# Fitting a minibinder to an acyl carrier protein

The binding site on this Streptomyces acyl carrier protein mixes nonpolar side chains with positively charged arginines and lysines. A binder must shield the oily parts from water while leaving the charges paired or solvated. The starting design is an acidic, 72-residue minibinder that presents two helices. All structures and binding outcomes here come from computation, not measurement.

Target sequence: MVEKSADVLTPGPDGSAITPRAQPGPAAAAVERELAAVLADVVHTEHVPPDSHFFTDLGANSLVMAQFCARVRKRADLPSVSMKDIYRHPTIRDLAAALADASPAGTAT

Starting binder: DEDDDEDVIDKLIDILEESIDELIDLFEEIEKEADDDDDDEKREIIREIKRNIEVFLKMFEKLIRKMIKKDD

The two are predicted to dock like this:
Amino acid sequence: MVEKSADVLTPGPDGSAITPRAQPGPAAAAVERELAAVLADVVHTEHVPPDSHFFTDLGANSLVMAQFCARVRKRADLPSVSMKDIYRHPTIRDLAAALADASPAGTAT
Amino acid sequence: DEDDDEDVIDKLIDILEESIDELIDLFEEIEKEADDDDDDEKREIIREIKRNIEVFLKMFEKLIRKMIKKDD
């Protein structure tokens, strides 16, 4: 009954020297997944890895990331993202973690 | 007097980011209209708008990177 050990970590097929970070809770993982989905749409790809650097790995530029921020702001289910956040946290994983720290998710009231 | 200068710069950046968000929203609407109309003249105007947005964002990036370096 409580044996949902299938887990929080998916071993990546490319996962060379994987050092599993302590992952945030399920709400932060959901934000991470949704942010990745929005960015994948903006850059016209099926998938954006959460550890891929926006500017060096994904080849995005500031306009692409500004479009990402604007689209995320339209999502009522996601925290707002600024260009300052993008430059400070240049991966989806770091961005989602920073948003979780700044605005503890789930407090709707 | 330096304390207030830092706050003013942060507020200026916040205002610029809000303006950027509105500009991006308008840009996406115009792109969609040009796509629907299949109009070469509209595409040219959009290309010029895109170029101006990119120049503005380059200047804005320099400002933000100065703020980030200052915090380091």
């Amino acid at each position: 009954m409580v044996e949902k050990s299938a887990d929080v970590l998916t071993p990546g097929p490319d996962g060379s020297a994987i050092t599993p970070r302590a992952q945030p809770g399920p709400a932060a993982a959901a934000v991470e997944r949704e942010l990745a989905a929005v960015l994948a749409d903006v850059v016209h790809t099926e998938h954006v890895p959460p550890d891929s650097h926006f500017f060096t790995d994904l080849g995005a530029n500031s306009l692409v990331m500004a479009q990402f921020c604007a689209r995320v702001r339209k999502r009522a289910d996601l925290p707002s993202v600024s260009m300052k956040d993008i430059y400070r946290h240049p991966t989806i994983r770091d961005l989602a973690a920073a948003l979780a720290d700044a605005s503890p998710a789930g407090t709707a009231t | 007097d330096e304390d207030d200068d830092e706050d003013v710069i942060d507020k200026l950046i916040d205002i610029l980011e809000e303006s950027i968000d509105e500009l991006i929203d308008l840009f996406e609407e115009i792109e969609k209209e040009a796509d629907d109309d299949d109009d070469d003249e509209k595409r040219e105007i959009i290309r010029e708008i895109k170029r101006n947005i990119e120049v503005f964002l380059k200047m804005f990036e320099k400002l933000i990177r100065k703020m980030i370096k200052k915090d380091d």

Each mutant is built from and compared with the incumbent, the best design so far. Residues belong to the binder unless marked as the target's.

## E18V+L57M+E61Q

E18 grazes target R73, L57 rests on target S62 and L63, and E61 meets target Y87. Do these replacements make the binder less effective?

Result: Yes, far less effective in prediction. No reliable complex emerges, so contacts cannot explain the loss. The starting design stays.

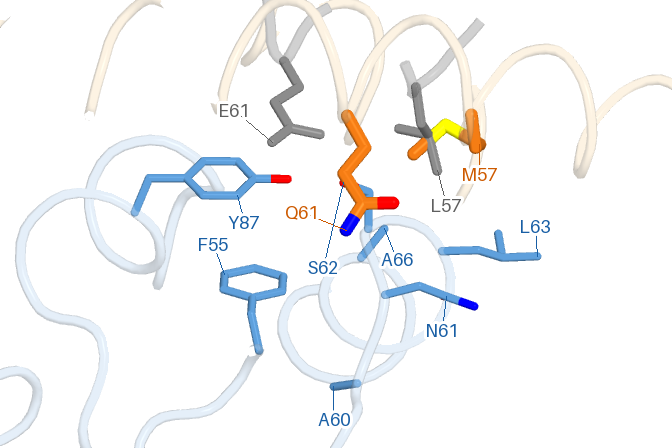
L57M and E61Q near target S62, L63 and Y87, with old side chains gray, new ones orange and target residues blue. Only one of the repeated predictions is pictured each time, with dashes for its possible hydrogen bonds; a bond that most other predictions lack is treated as absent in the text.

## D21M+I24V+F27H

In helix 1, D21 forms a salt bridge with target R73, I24 covers target A66, Q67 and A70, and F27 brushes target Q67. Would this mutant be a step backward?

Result: No, a predicted step forward, and it becomes the incumbent. M21 lies across target A66, C69, A70 and R73, while E18 takes over the salt bridge. V24 keeps target Q67 and A70, and H27 has no lasting contact. Methionine plausibly suits this largely nonpolar patch, though its effect is not isolated.

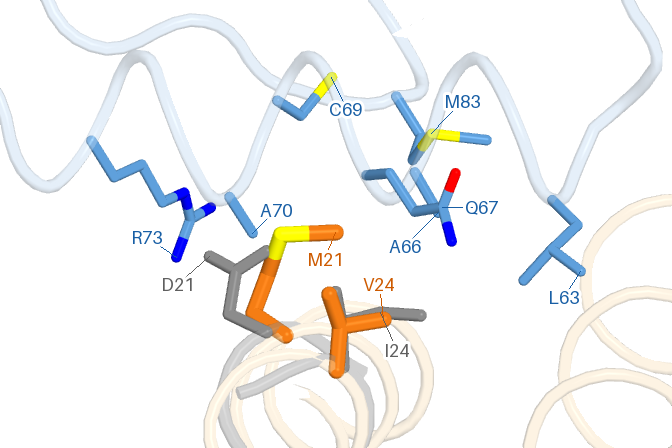
D21M and I24V beside target A66, C69, A70 and R73.

## E17D+E54N+F60I+I68D

E17 pairs with target R73, touches target S82 and M83, and hydrogen-bonds to the latter's backbone. E54 skims target L63, F60 meets target M83 and Y87, and I68 has no stable partner. Is binding lower or higher afterward?

Result: Higher, as modelled, and these replacements carry forward. D17 keeps target S82 and the backbone bond, N54 and I60 make only light contact, and D68 bridges to target R88. That charge pair may help offset several lost polar contacts.

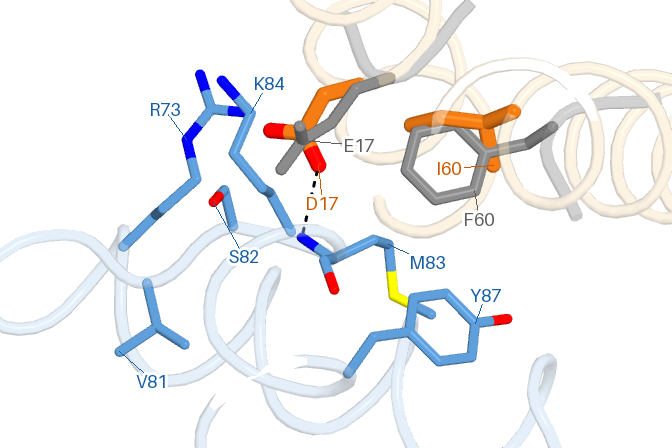
E17D and F60I near target S82, M83 and Y87.

## I13P+D17N+E28V+I53F

I13 and I53 graze target K84 and L63, respectively. D17 holds the target's M83 backbone, and E28 pairs with target R71. Is this mutant an improvement?

Result: No, a large predicted regression, with no dependable binding arrangement. Proline may disrupt helix 1.

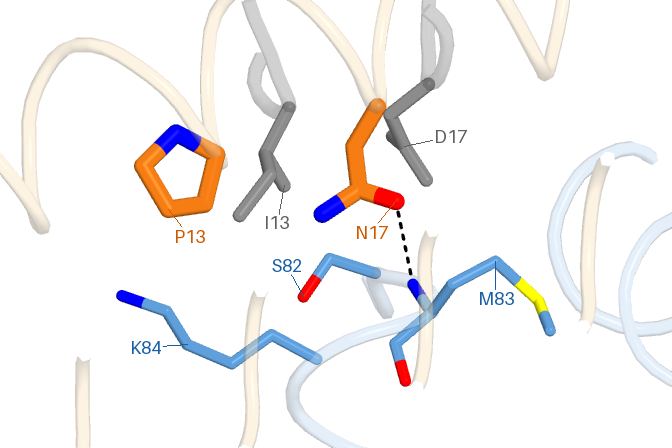
D17N and I13P beside target S82, M83 and K84.

## D17E+M21Q+E28S+L57M

D17 touches target S82, and M21 covers target C69, A70 and R73. E28 bridges to target R71, and L57 meets target S62, L63 and M83. Does this mutant make a weaker binder?

Result: Yes, it is predicted to be weaker. E17 adds a bond to the target's K84 backbone, but Q21 loses target C69, S28 loses the salt bridge and M57 loses target L63. Those losses may outweigh the gain.

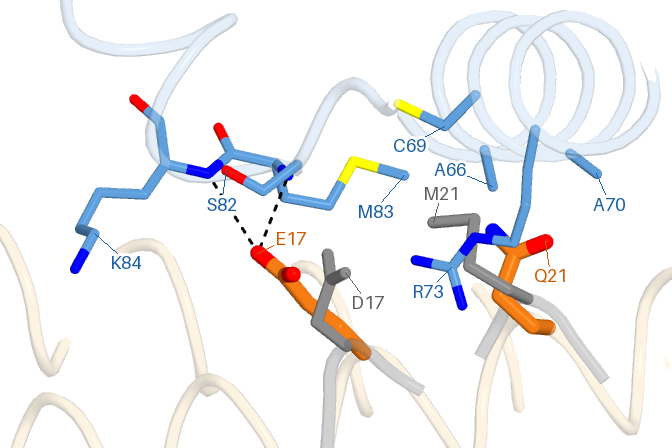
M21Q and D17E near target C69, R73, M83 and K84.

## D10W+E28Y+L57W

D10 and E28 pair with target K84 and R71, respectively, while L57 sits against target S62, L63 and M83. Do these replacements reduce affinity?

Result: No, computed affinity seems steady, and the incumbent stays. W57 reaches target F55, S62, M83, I86 and Y87, W10 leans on target K84, and Y28 has no regular partner. Wider packing may balance the lost salt bridges.

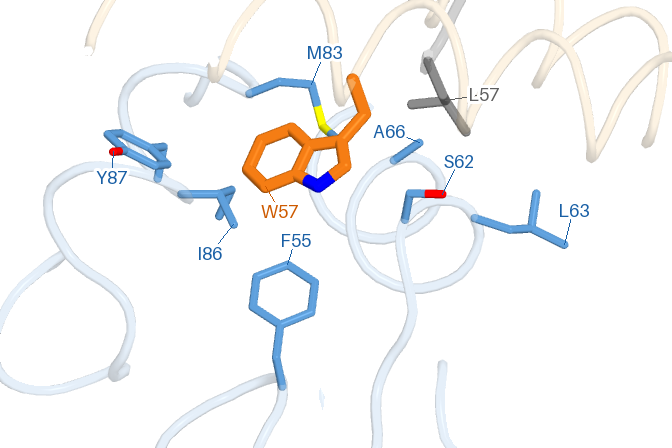
L57W among target F55, S62, M83, I86 and Y87.

## D10Y+D14Q+M21V

D10 pairs with target K84, which D14 only brushes, and M21 spans target C69, A70 and R73. Is this mutant less effective at binding?

Result: Yes, less effective in the model. Y10 trades the salt bridge for packing, Q14 disengages, and V21 misses target C69. Valine may be too short, though the lost charges could also matter.

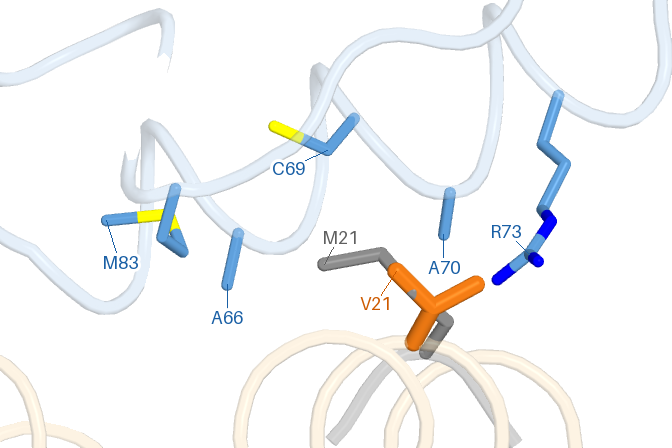
M21V facing target C69, A70 and R73.

## D10E+I53F+I64L

D10 bridges to target K84, I53 skims target L63, and I64 rests on target K84 and Y87. Would these replacements set the binder back?

Result: Yes, predicted binding worsens sharply. The binder cannot be placed reliably, leaving the cause unclear.

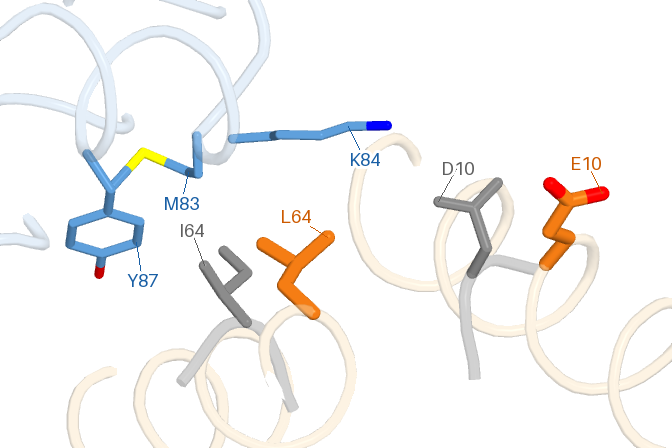
I64L and D10E near target M83, K84 and Y87.

## E28R+E31M+L57W

E28 pairs with target R71, E31 has no lasting contact, and L57, in helix 2, touches target S62, L63 and M83. Does binding end up lower or higher?

Result: Higher by prediction, making this the incumbent. W57 lies against target F55, S62, M83 and Y87, M31 stays free, and R28 sits near the like charge of target K74. Tryptophan's broad ring probably suits its aromatic neighbours. Unlike the earlier W57 mutant, which only tied, this one keeps D10, possibly explaining the difference.

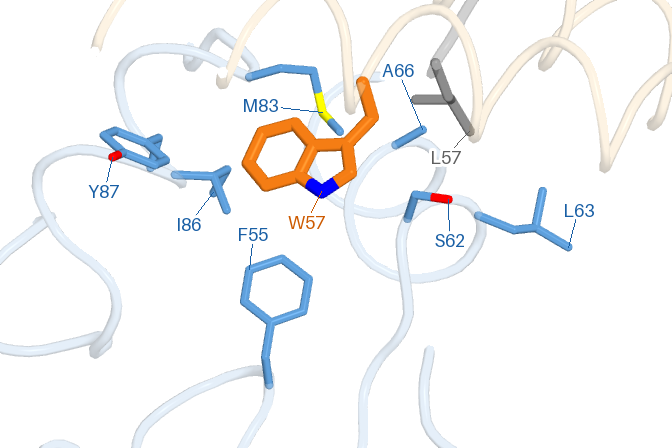
L57W beside target F55, S62, M83 and Y87.

## D25P+W57F+M59K

D25 grazes target K74, W57 covers the patch around target F55 and Y87, and M59 has no stable target partner. Does this mutant improve binding?

Result: No, it is a severe computed regression, without a trustworthy complex. Proline may distort helix 1, and phenylalanine offers less surface than tryptophan.

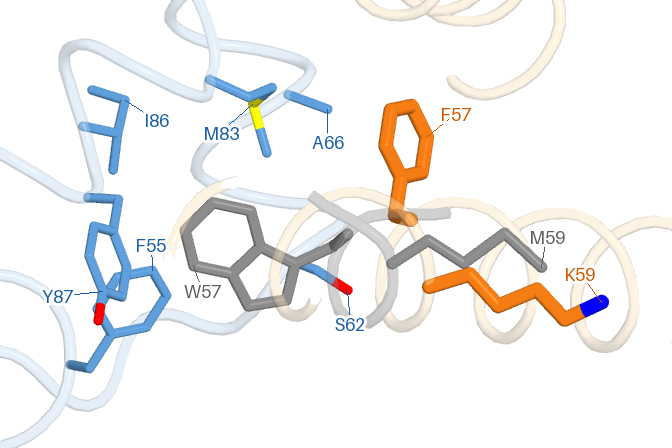
W57F and M59K laid onto the earlier design's pose, with target F55, M83 and Y87.

## D17S+M21F+I64R

D17 engages target R73, S82 and the M83 backbone. M21 covers the patch around target C69, and I64 meets target K84 and Y87. Is this a weaker binder?

Result: Yes, much weaker in prediction, and its placement is uncertain. Phenylalanine may crowd the patch, or target K84 may repel R64.

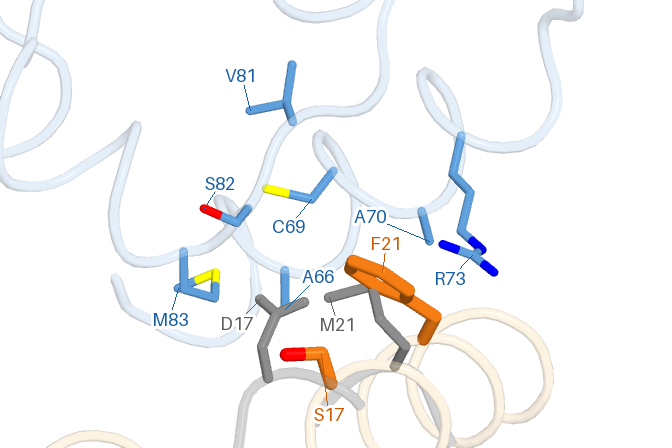
M21F and D17S near target C69, R73, S82 and M83.

## D10S+M21L+D25L+R65Y

D10 pairs with target K84, and M21 touches target A66, C69, A70, R73 and M83. D25 and R65 brush target K74 and Y87, respectively. Does affinity fall?

Result: Yes, modelled affinity seems to decrease. L21 keeps only target A70 and R73, S10 and Y65 disengage, and L25 remains marginal. Reduced packing and the missing salt bridge are likely causes.

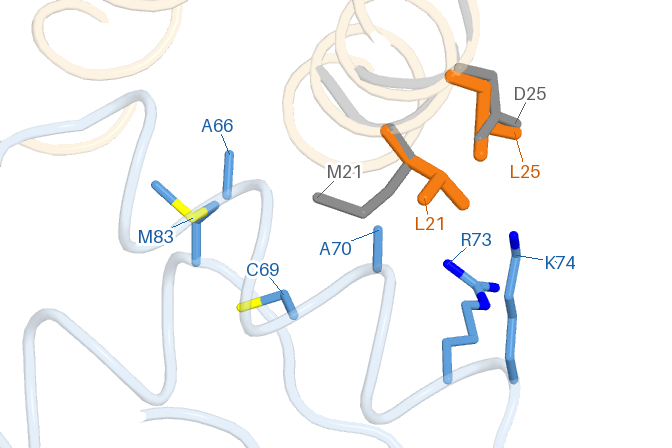
M21L and D25L beside target A70, R73 and K74.

## I13K+K50A+D68E

I13 lies against target K84, K50 rests on target L63, and D68 bridges to target R88. Do these replacements render the binder less effective?

Result: Yes, it is predicted to be far less effective, with no credible docked structure. K13 could repel target K84, but the responsible replacement is unknown.

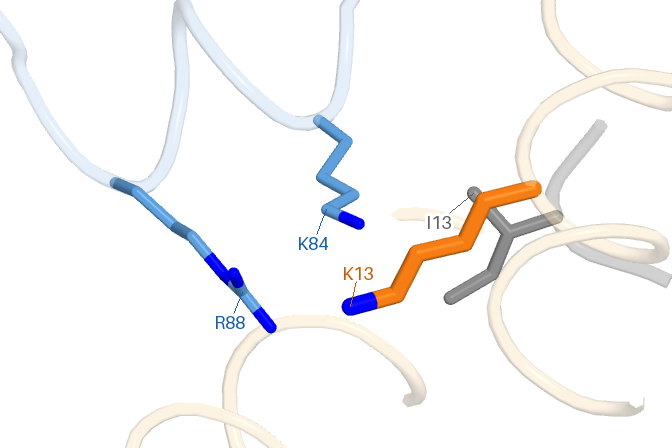
I13K with target K84 and R88.

## I13W+D17S+W57I+E61W

I13 meets target K84, D17 bonds to the target's M83 backbone, W57 covers target F55, S62, M83 and Y87, and E61 also touches that tyrosine. Would this be a step backward?

Result: Yes, computed binding worsens greatly, and no clear binding mode remains. Losing the ring at 57 while adding bulk elsewhere may spoil the fit.

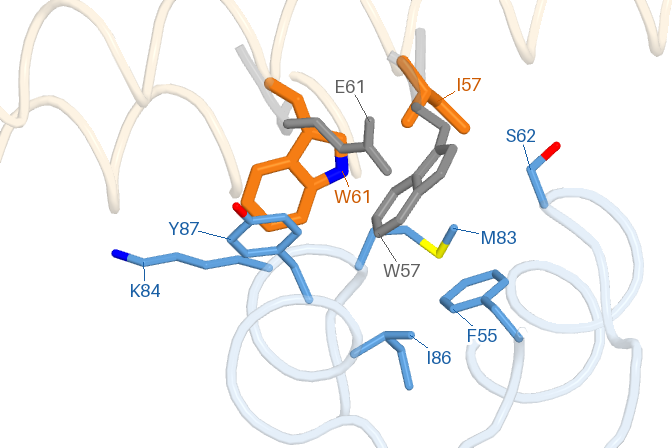
W57I and E61W laid onto the earlier design's pose, near target F55, M83 and Y87.

## I9L+E61I+R65K+K70L

E61 rests on target Y87, which R65 only skims. I9 and K70 lack regular target partners. Is binding lower or higher with these replacements?

Result: Higher in the model, and this becomes the incumbent. Contacts are essentially unchanged and do not explain the gain, though nonpolar I61 may suit the ring of target Y87 better than glutamate does.

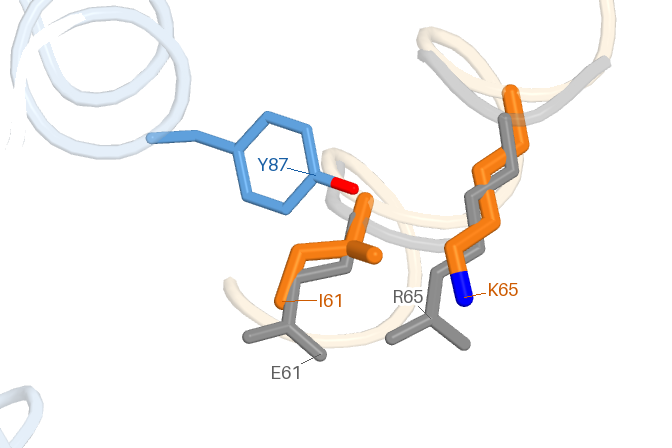
E61I and R65K beside target Y87.

## I13Y+I20V+K50I+I64Q

I13, I20 and K50 touch target K84, M83 and L63, respectively, while I64 meets target K84 and Y87. Does this mutant represent an improvement?

Result: No, a major predicted regression, with no convincing complex. Smaller V20 and polar Q64 might weaken the nonpolar packing.

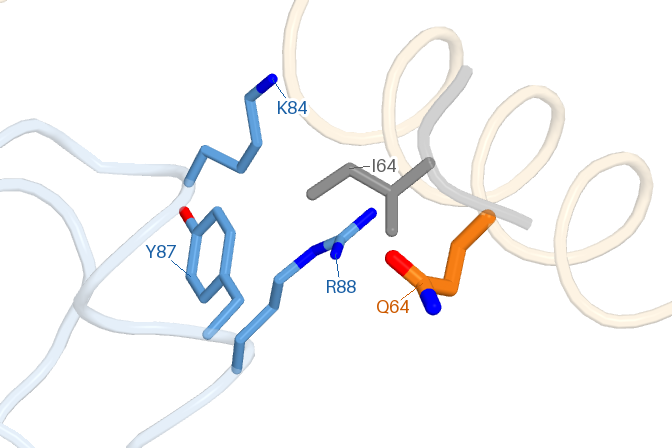
I64Q near target K84, Y87 and R88.

## D17S+H27A+R28M+N54D

D17 touches target S82 and bonds to the target's M83 backbone. H27 grazes target L63 and Q67, R28 lies near target K74, and N54 hydrogen-bonds to target S62. Do these replacements weaken the binder?

Result: Yes, it is expected to be far weaker. S17 and D54 keep the hydrogen bonds, but S17 loses target S82, I53 loses target S62, and A27 and M28 lack partners. These modest changes do not fully explain the drop.

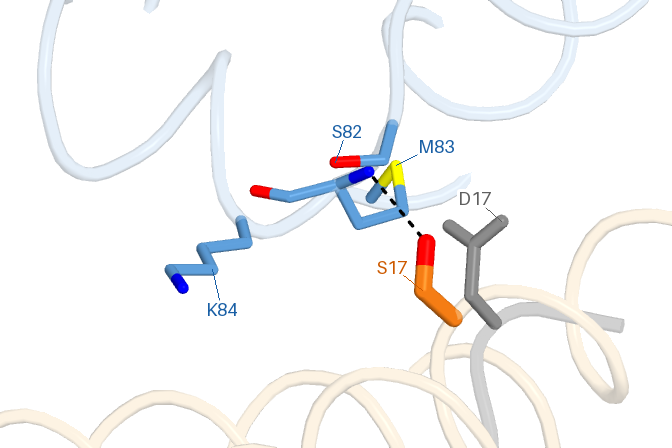
D17S beside target S82, M83 and K84.

## D10M+D17V+M21S+R28Y

D10 pairs with target K84, D17 holds the target's M83 backbone, M21 covers the patch around target C69, and R28 neighbours target K74. Does this mutant reduce affinity?

Result: Yes, predicted affinity seems to fall steeply, and the complex is unresolved. Removing a salt bridge, a hydrogen bond and nonpolar packing together probably costs too much.

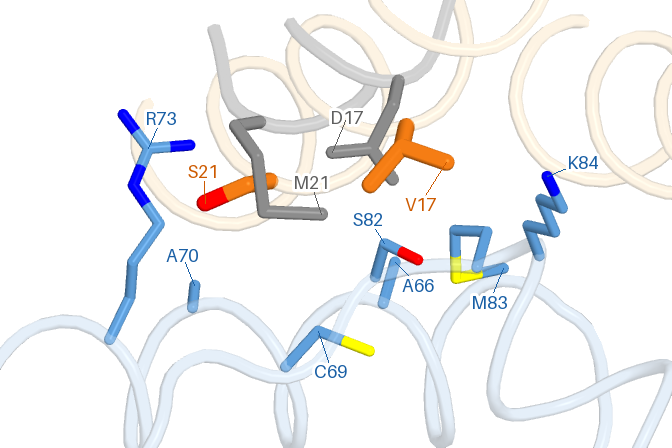
M21S and D17V laid onto the earlier design's pose, near target C69, R73 and M83.

## What does this target want from a binder?

The best design combines D21M+I24V+F27H, E17D+E54N+F60I+I68D, E28R+E31M+L57W and I9L+E61I+R65K+K70L. It is predicted to bind far better than the start, with a confidently modelled interface.

Final binder: DEDDDEDVLDKLIDILDESIMELVDLHREIMKEADDDDDDEKREIIREIKRNINVFWKMIIKLIKKMDKLDD

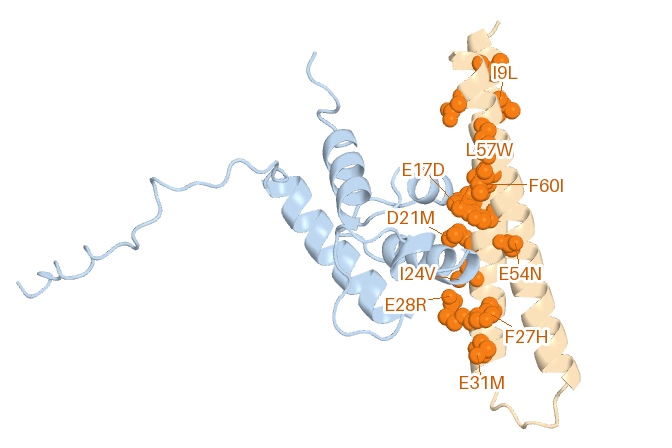
The final complex, with the target pale blue, the binder pale orange and side chains that differ from the start as orange spheres.

The predictions favor a nonpolar centre. This means flexible M21 across target A66, C69, A70 and R73, with V24 alongside, and broad, aromatic W57 against target F55, M83 and Y87. Isoleucines at 13, 20, 61 and 64 cover target M83, K84 and Y87, while K50 and I53 meet target L63.

Around that centre, they favor acidic D10 and D68 opposite target K84 and R88, and hydrogen bonds from D17 to the target's M83 backbone and from N54 to target S62. Not every salt bridge appears essential, since the one to target R71 is lost in an improved mutant.

They disfavor prolines in helix 1, positive charges beside target K84, phenylalanine at 53, uncharged residues at 17, and the tested replacements of M21, W57 and I64. Because every mutant changes several positions, these preferences remain inferences.